Tuning an antibody against a DUF1934 protein

The target is a DUF1934 domain-containing protein from a Halanaerobiaceae bacterium.

Target sequence: MKRKIALSIRNEQDFGQDNTDLLEYKTVAFLYKKNEQYYILYPDENYNGARTYIKIQPEEESIIIYRYEPELQQSFRSGRTTTGRLETPYGIFNLEIDTRSLEIDLDKGELVLRYRLYLEGKYICLNYLKISWDIL

Starting antibody Fv, numbered sequentially along each chain: VH: QVQLVQSGAEVKKPGASVKVSCKASGYNFTSSAIHWVRQAPGQGLEWIGEFKPFSDKANYNEKFKSKATMTVDTSTNTAYMELSSLRSEDTAVYYCASLSLFSASGGLEYWGQGTLVTVSS VL: DIQMTQSPSSLSASVGDRVTITCSASSSIKYLYWYQQKPGKAPKLLIYDASSLQSGVPSRFSGSGSGTDYTFTISSLQPEDIATYYCQQRKNGPSTFGQGTKVEIK

Computed backbone of the complex, before any changes:
Amino acid sequence: MKRKIALSIRNEQDFGQDNTDLLEYKTVAFLYKKNEQYYILYPDENYNGARTYIKIQPEEESIIIYRYEPELQQSFRSGRTTTGRLETPYGIFNLEIDTRSLEIDLDKGELVLRYRLYLEGKYICLNYLKISWDIL
Amino acid sequence: QVQLVQSGAEVKKPGASVKVSCKASGYNFTSSAIHWVRQAPGQGLEWIGEFKPFSDKANYNEKFKSKATMTVDTSTNTAYMELSSLRSEDTAVYYCASLSLFSASGGLEYWGQGTLVTVSS
Amino acid sequence: DIQMTQSPSSLSASVGDRVTITCSASSSIKYLYWYQQKPGKAPKLLIYDASSLQSGVPSRFSGSGSGTDYTFTISSLQPEDIATYYCQQRKNGPSTFGQGTKVEIK
Repeated sequence: MKRKIALSIRNEQDFGQDNTDLLEYKTVAFLYKKNEQYYILYPDENYNGARTYIKIQPEEESIIIYRYEPELQQSFRSGRTTTGRLETPYGIFNLEIDTRSLEIDLDKGELVLRYRLYLEGKYICLNYLKISWDIL
Repeated sequence: QVQLVQSGAEVKKPGASVKVSCKASGYNFTSSAIHWVRQAPGQGLEWIGEFKPFSDKANYNEKFKSKATMTVDTSTNTAYMELSSLRSEDTAVYYCASLSLFSASGGLEYWGQGTLVTVSS
Repeated sequence: DIQMTQSPSSLSASVGDRVTITCSASSSIKYLYWYQQKPGKAPKLLIYDASSLQSGVPSRFSGSGSGTDYTFTISSLQPEDIATYYCQQRKNGPSTFGQGTKVEIK
């Protein structure tokens, strides 16, 4: 059961000392449910339409974001630190994600996350990530 | 807001050295690729070298290997390039440039304003 | 060492014209970028991964190509597009810029 959605992704990165950056992306995507889990599938036009999914596990309070090529793997679990991967033109780097808060509202079509990001063990920034969608 | 701010113009005599600085704000050099590029008057862009992310050693264009020494101070978020044994053909604008690993591009998204180094007798 | 050759070295065109610049590599490359440099300014990234448009760059700019042959196009030249344009390659070794293409209005 797939539904066509208008997907919006907004991430505010806080590097401290009033240093912030805002990343925004909007696209058409598909939402479906399988075995009490939800999937948002979309092409990432910033990466030549790379296949990307967001897996939402409401009961586990868990979200996974995965892009196939170049590879991005981000795992979020409420109150946990998880690991991931980032493929770049400079190599593949290990991520650590300390999820400070994670709010899932499937009726609104909204995910709100606050997490600390580490690359190769080094603290980078605090992220305020909002993913939202409207059924089309 | 990412900014790269370079040190001011320099006038040097042949045989001297110069050290150009590049201070970043709005992101962290540790997770960034940092490049130096020069442009002689009326000429094109010429790549000098880079620091790869999480590296403590620079990777140089062979042409500049004995001319340039690049360093990074992550505690002050500042990159440096020292040019030694200056000659008149080293007269150029020197740019620092970088990219965040989190952007899609992999290209040089952020550029300093450039530092003119003039070598004259 | 990979050489990047741009063609033409300069061109003059009218407002509204389609402008095409080519960039050829001496051997196969992995990443190709296009930059715009206006007089007295630092270069600005326009296109990455041969064809992807950097955020905030007008849609009249485009790129294409693979392997050794790459093309940059301005679909309708505007007065503010007067600049020198550079390609840049990256693989595993040192990065290389093309020699530049100066674009002027007739």

All structures and outcomes here are computed rather than measured, so real binding may differ.

Q: Do two heavy-chain swaps, tryptophan in place of Pro53 and leucine in place of Phe102, weaken the interaction with the target?

A: Yes, the predicted interaction is far weaker, so the starting design remains the template, the best design so far on which each variant is built. In it, Pro53 rests against target Tyr90, and Phe102 in CDR-H3 meets target Leu86, Leu117 and Leu119. The variant has no reliable pose. Losing proline may reshape CDR-H2, and leucine may cover the hydrophobic patch less fully, but their effects cannot be separated.

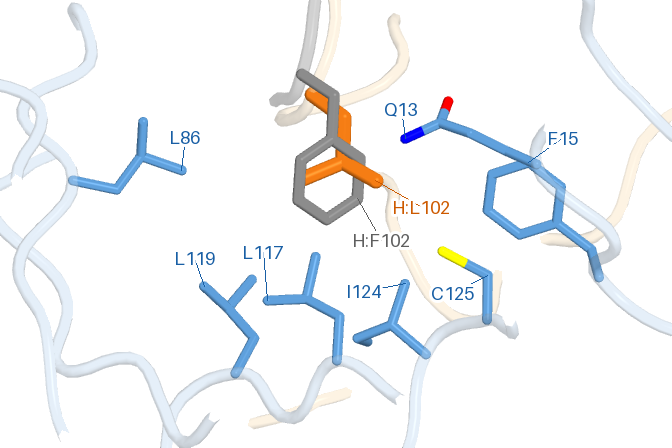
Leucine (orange) in place of heavy-chain Phe102 (gray), with target residues in blue, including Leu86, Leu117 and Leu119. Here and below, any dashes link polar atoms that lie close in one sampled model; the description keeps to bonds found in a majority of the models.

Q: Does tyrosine in place of heavy-chain Ala104 improve binding?

A: No, predicted binding is worse, and the template stays. This CDR-H3 alanine lies against target Tyr47. The variant cannot be placed with confidence, so it is only a guess that the large ring lacks room.

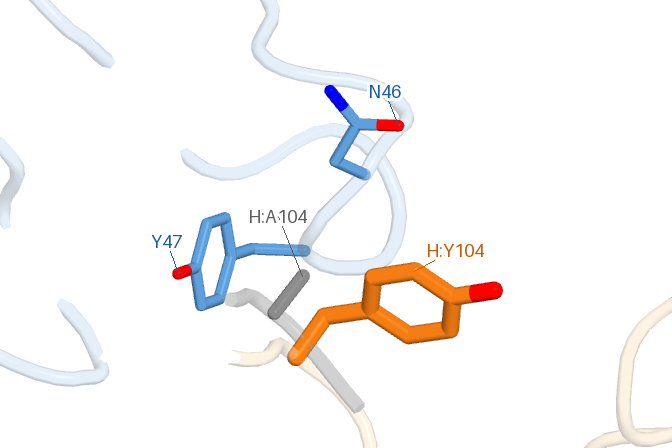
Tyrosine in place of heavy-chain Ala104, with target Asn46 and Tyr47.

Q: With glutamine in place of heavy-chain Leu101 and tryptophan in place of light-chain Tyr31, how does the antibody compare with the template?

A: It is predicted to bind far worse, and both swaps are dropped. Leu101 touches target Thr88, Tyr90 and Phe93, while Tyr31 leans on target Pro89. No dependable pose emerges afterward. A polar amide may suit the aromatic surface poorly, or tryptophan may crowd the proline.

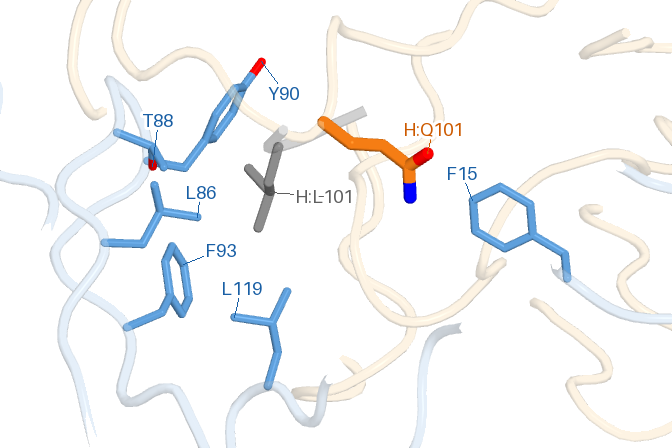
Glutamine in place of heavy-chain Leu101, laid onto the earlier pose, with target Thr88, Tyr90 and Phe93.

Q: How does the variant with lysine in place of heavy-chain Phe54 stack up against the template?

A: Far behind in predicted binding, so phenylalanine stays. Its ring reaches from CDR-H2 to target Phe93, Leu119, Glu120 and Lys122. The variant's pose is uncertain. Although lysine could in principle pair with the glutamate, this patch seems to prefer a broad nonpolar face.

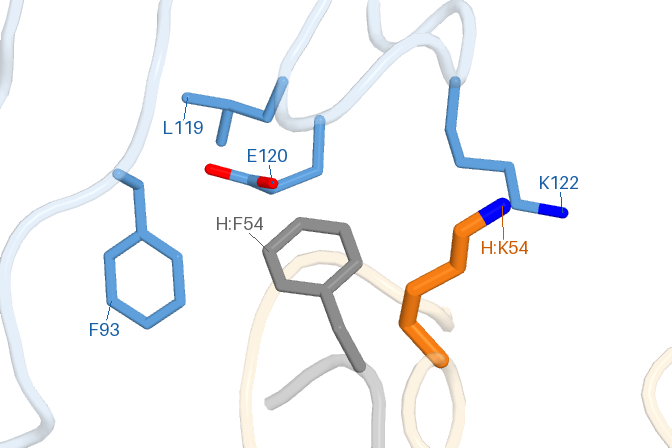
Lysine in place of heavy-chain Phe54, laid onto the earlier pose, with target Phe93, Leu119, Glu120 and Lys122.

Q: A colleague thinks isoleucine in place of heavy-chain Leu99 makes binding poorer. Is that so?

A: No, predicted binding is stronger, and this variant becomes the template. Both side chains sit against target Tyr90, but the surroundings shift. Heavy-chain His35 and Glu50 now press on that tyrosine, and the heavy-chain Gly106 backbone hydrogen-bonds to it. Heavy-chain Lys52 and Pro53 stop packing against it, and heavy-chain Leu101 leaves target Thr88. Isoleucine branches closer to the backbone, which may shape a better pocket for the ring.

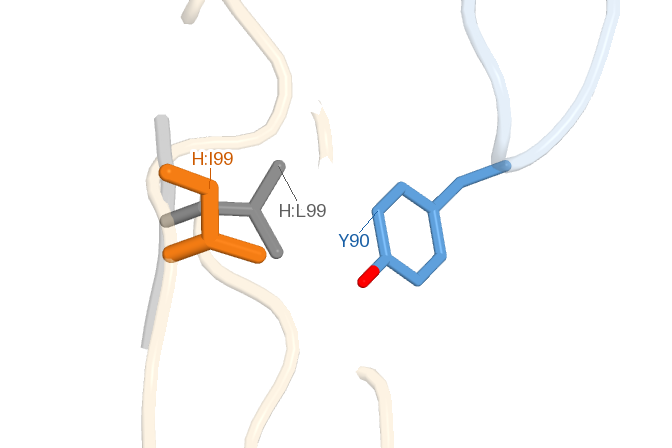
Isoleucine in place of heavy-chain Leu99, with target Tyr90.

Q: Will the target be bound less tightly with threonine in place of heavy-chain Ser103?

A: Yes, less tightly in the prediction, so serine stays. Serine only grazes target Tyr47, and threonine only grazes target Pro89. Light-chain Tyr48, however, loses its hydrogen bond to the backbone of target Asn46, suggesting that the added methyl group nudges CDR-H3 and its neighbors.

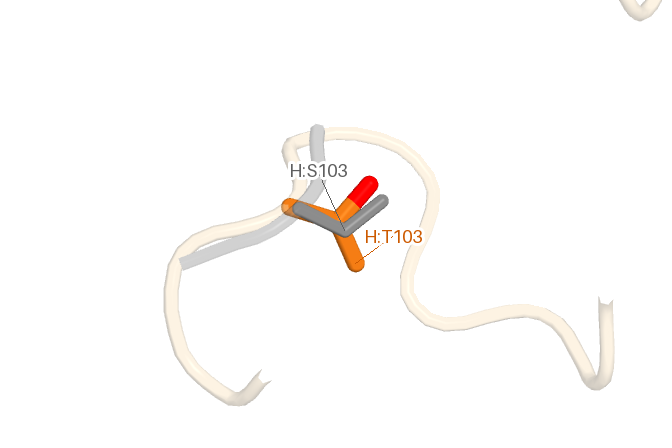
Threonine in place of heavy-chain Ser103, with no target residue close enough to draw.

Q: Does leucine in place of heavy-chain Ser103 weaken the interaction?

A: Yes, the predicted interaction weakens greatly, and the template is unchanged. Serine's faint contact with target Tyr47 hardly explains this, and the variant has no trustworthy pose. Taken with threonine, it suggests that the loop needs a small residue here.

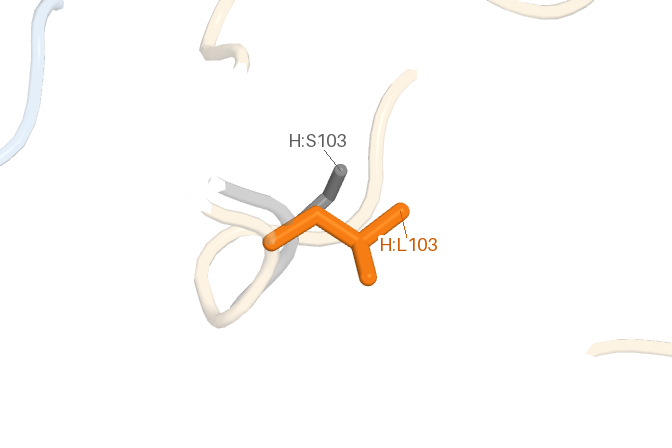
Leucine in place of heavy-chain Ser103, with no target residue near enough to show.

Q: Does phenylalanine in place of light-chain Tyr31 improve binding?

A: No, it makes modelled binding worse, so tyrosine stays. Either ring in CDR-L1 rests on target Pro89. The hydroxyl appears to matter, but the contacts do not show why.

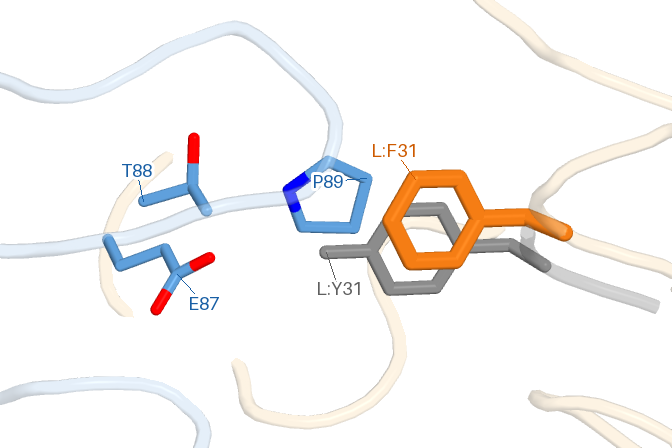
Phenylalanine in place of light-chain Tyr31, with target Glu87, Thr88 and Pro89.

Q: Following two heavy-chain swaps, valine in place of Ser31 and glutamate in place of Ile99, how does the antibody compare with the template?

A: It is expected to bind far worse, and neither swap is kept. Ser31 in CDR-H1 touches target Ile124, and Ile99 supports target Tyr90. The variant's placement is unreliable. Burying a charge beside the tyrosine is a plausible cost, though valine may contribute too.

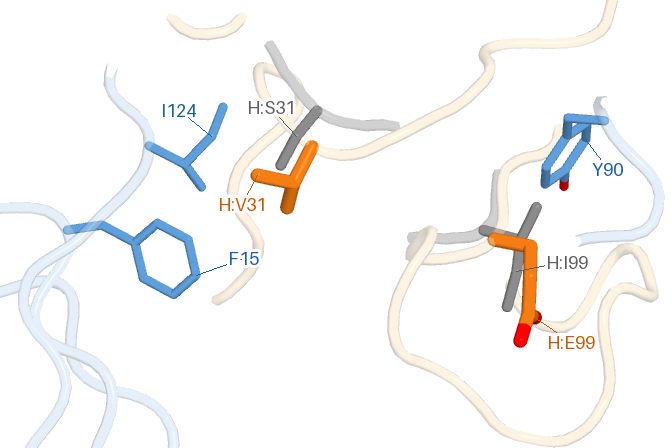
Valine in place of heavy-chain Ser31 and glutamate in place of heavy-chain Ile99, with target Phe15, Tyr90 and Ile124.

Q: How does methionine in place of light-chain Tyr33 stack up against the template?

A: Far behind in computed binding, so it is discarded. Tyrosine just brushes target Pro89, and methionine makes no lasting contact. The heavy-chain Leu101 backbone gains a hydrogen bond to target Thr88, but heavy-chain Tyr27 and light-chain Tyr48 lose theirs to the target backbone at Asn19 and Asn46, respectively. Such scattered changes suggest that the ring braces the binding loops.

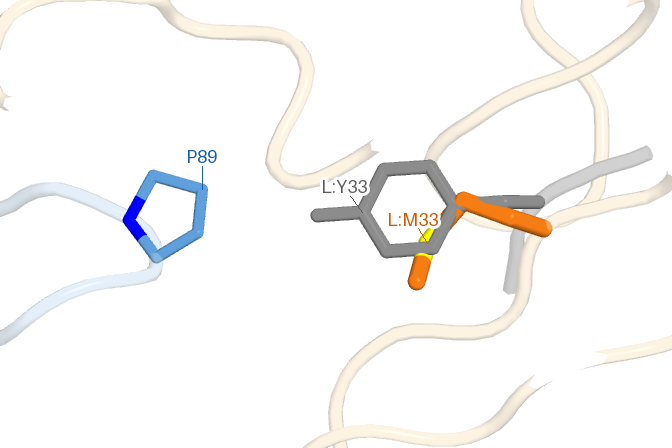
Methionine in place of light-chain Tyr33, with target Pro89.

Q: Is it true, as my colleague thinks, that tyrosine in place of light-chain Lys30 gives poorer binding?

A: Yes, the prediction agrees, and lysine stays. It forms a salt bridge with target Glu87, whereas tyrosine finds no stable partner. Light-chain Arg90 also stops packing against target Pro89. Losing the charge pair is the likely cost.

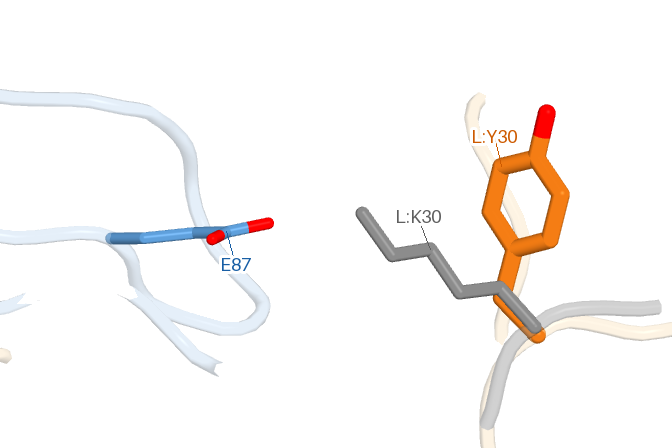
Tyrosine in place of light-chain Lys30, with target Glu87.

Q: Will the target be bound less tightly with leucine in place of heavy-chain Lys52?

A: No, it is predicted to be bound more tightly, and Leu52 joins Ile99 in the template. Lysine in this CDR-H2 position hydrogen-bonds to the backbone of target Tyr90, while leucine packs against that residue. Nonpolar contact may be worth more here than a bond that requires partly shielding a charge from water.

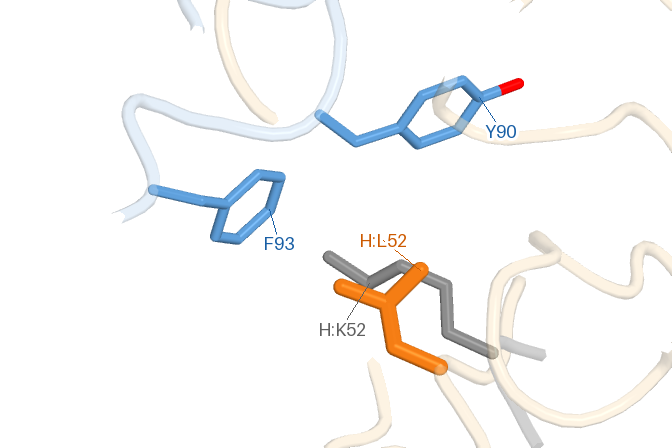
Leucine in place of heavy-chain Lys52, with target Tyr90 and Phe93.

Q: Do isoleucine in place of heavy-chain Ala104 and lysine in place of heavy-chain Ser105 weaken the interaction?

A: Yes, the modelled interaction is far weaker, and both are dropped. Isoleucine keeps alanine's contacts with target Asn46 and Tyr47, and lysine, like serine, only skims target Pro89. Two hydrogen bonds vanish, from light-chain Tyr48 to the target Asn46 backbone and from light-chain Asp49 to target Asn48. Bulk from either swap may push this target loop away from the light chain.

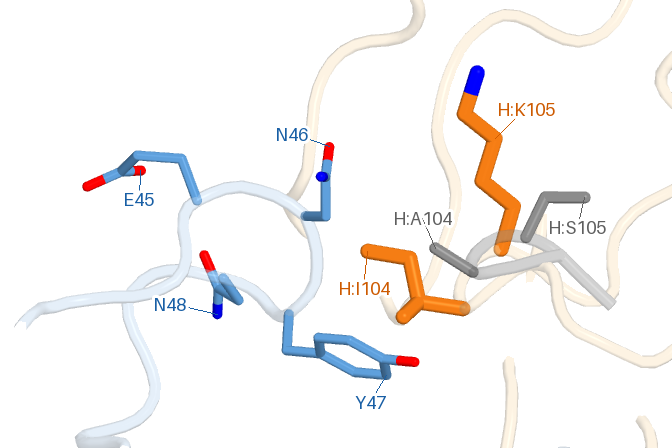
Isoleucine in place of heavy-chain Ala104 and lysine in place of heavy-chain Ser105, with target Asn46, Tyr47 and Asn48.

Q: Does serine in place of heavy-chain Asn28 improve binding?

A: No, it is predicted to be roughly neutral, so asparagine stays. Both small polar residues touch target Phe15 from CDR-H1, which may be why little changes.

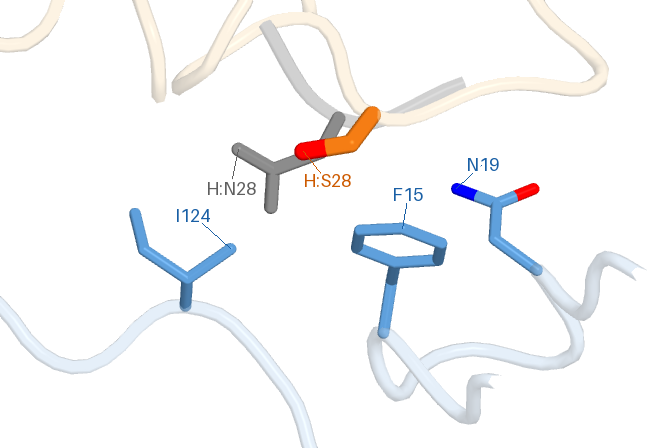
Serine in place of heavy-chain Asn28, with target Phe15, Asn19 and Ile124.

Q: With tyrosine in place of light-chain Arg90, how does the antibody compare with the template?

A: It is expected to bind comparably, and arginine stays. Either CDR-L3 residue lies against target Pro89 and Tyr90. Arginine's hydrogen bond to the target Pro89 backbone disappears, as does the one between light-chain Asp49 and target Asn48. The new ring's packing may offset those losses.

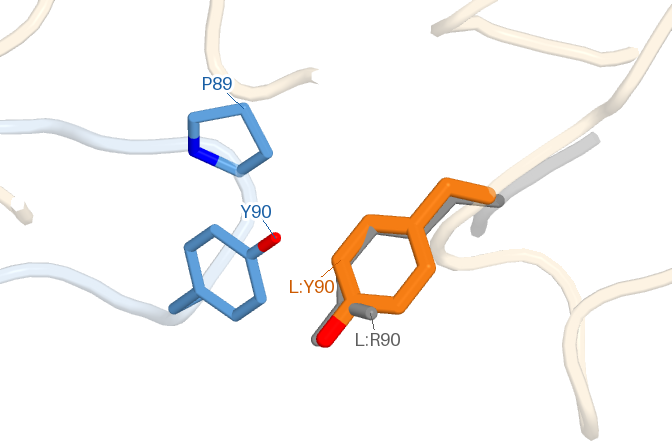
Tyrosine in place of light-chain Arg90, with target Pro89 and Tyr90.

Q: How does arginine in place of light-chain Ser52 stack up against the template?

A: Roughly level in predicted binding, so the template stands. Serine in CDR-L2 hydrogen-bonds to target Asn48, whereas arginine lies against it. Light-chain Tyr48 and Asp49 lose their hydrogen bonds to the same loop. Meanwhile, heavy-chain Phe54 gains contact with target Lys122, and the heavy-chain Phe102 backbone hydrogen-bonds to target Tyr47. The gains and losses seem to cancel.

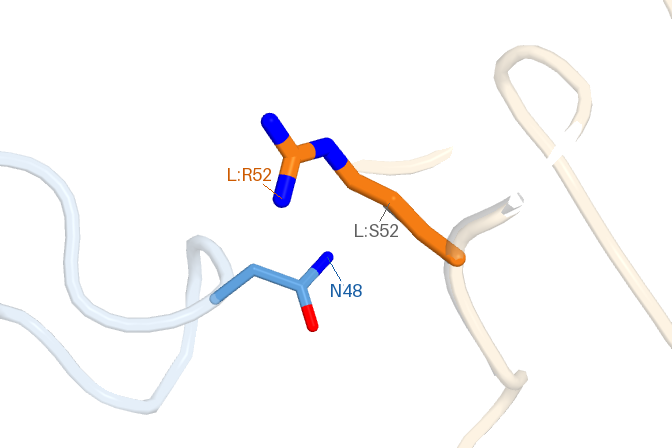
Arginine in place of light-chain Ser52, with target Asn48 and the old antibody laid onto the new pose.

Q: My colleague expects poorer binding from alanine in place of heavy-chain Ser31 together with arginine in place of light-chain Ser52. Do you agree?

A: No, predicted binding is stronger, and both swaps enter the template. Alanine, like serine, touches target Ile124, and arginine again trades a hydrogen bond for packing at target Asn48. The other changes seen with arginine alone recur. In addition, heavy-chain Asn28 gains a hydrogen bond to the target Ile124 backbone, while light-chain Arg90 loses its packing against target Pro89. Since arginine alone is neutral, alanine appears to tip the balance, by itself or in partnership, perhaps because a methyl group suits isoleucine better than a hydroxyl does.

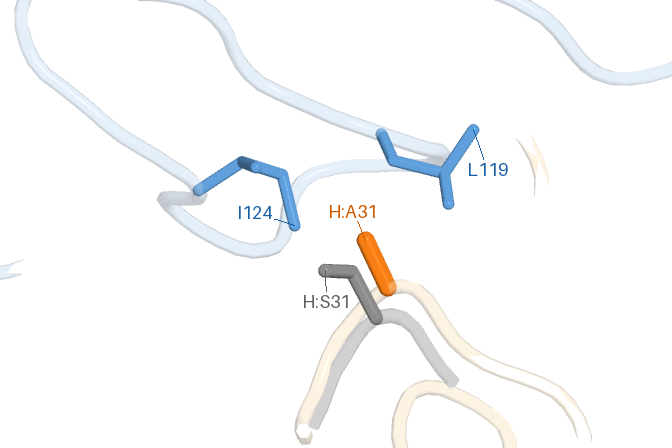
Alanine in place of heavy-chain Ser31, with target Leu119 and Ile124.

The best design overall carries heavy-chain Ala31, Leu52 and Ile99 with light-chain Arg52. It is predicted to bind far better than the starting antibody, and its interface is modelled with confidence.

Final sequence: VH: QVQLVQSGAEVKKPGASVKVSCKASGYNFTASAIHWVRQAPGQGLEWIGEFLPFSDKANYNEKFKSKATMTVDTSTNTAYMELSSLRSEDTAVYYCASISLFSASGGLEYWGQGTLVTVSS VL: DIQMTQSPSSLSASVGDRVTITCSASSSIKYLYWYQQKPGKAPKLLIYDASRLQSGVPSRFSGSGSGTDYTFTISSLQPEDIATYYCQQRKNGPSTFGQGTKVEIK

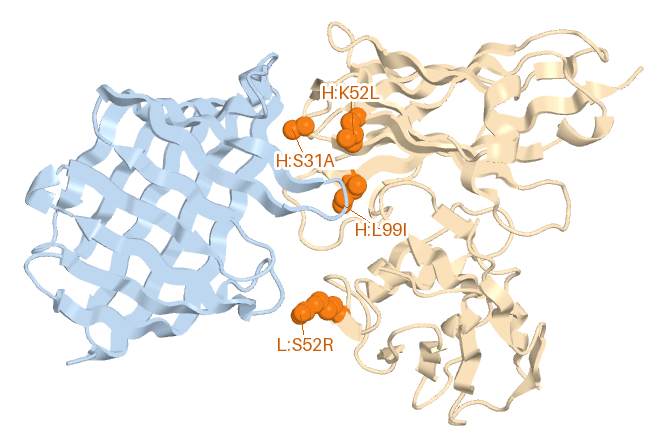
The whole final complex, with the target pale blue, the antibody pale orange and side chains that differ from the start as orange spheres.

The predictions favor a close, largely nonpolar pocket around target Tyr90. Heavy-chain Ala33, Leu52, Ile99 and Leu101 line it alongside Glu50, with hydrogen bonds from heavy-chain His35 and the Gly106 backbone. Nearby, they favor an aromatic ring at heavy-chain position 54, against target Phe93 and Leu119. Heavy-chain Phe102 covers target Leu86 and Leu117, though no variant tests it alone. Target Ile124 appears to suit a small nonpolar residue at heavy-chain position 31, at least alongside light-chain Arg52.

On the light chain, the predictions favor Lys30 opposite target Glu87 and tyrosines at positions 31 and 33 near target Pro89, while positions 52 and 90 are more tolerant. They argue against lysine at heavy-chain positions 52 and 54, against added bulk at heavy-chain Ser103 and Ala104, and against assuming that a residue with little target contact is free to change.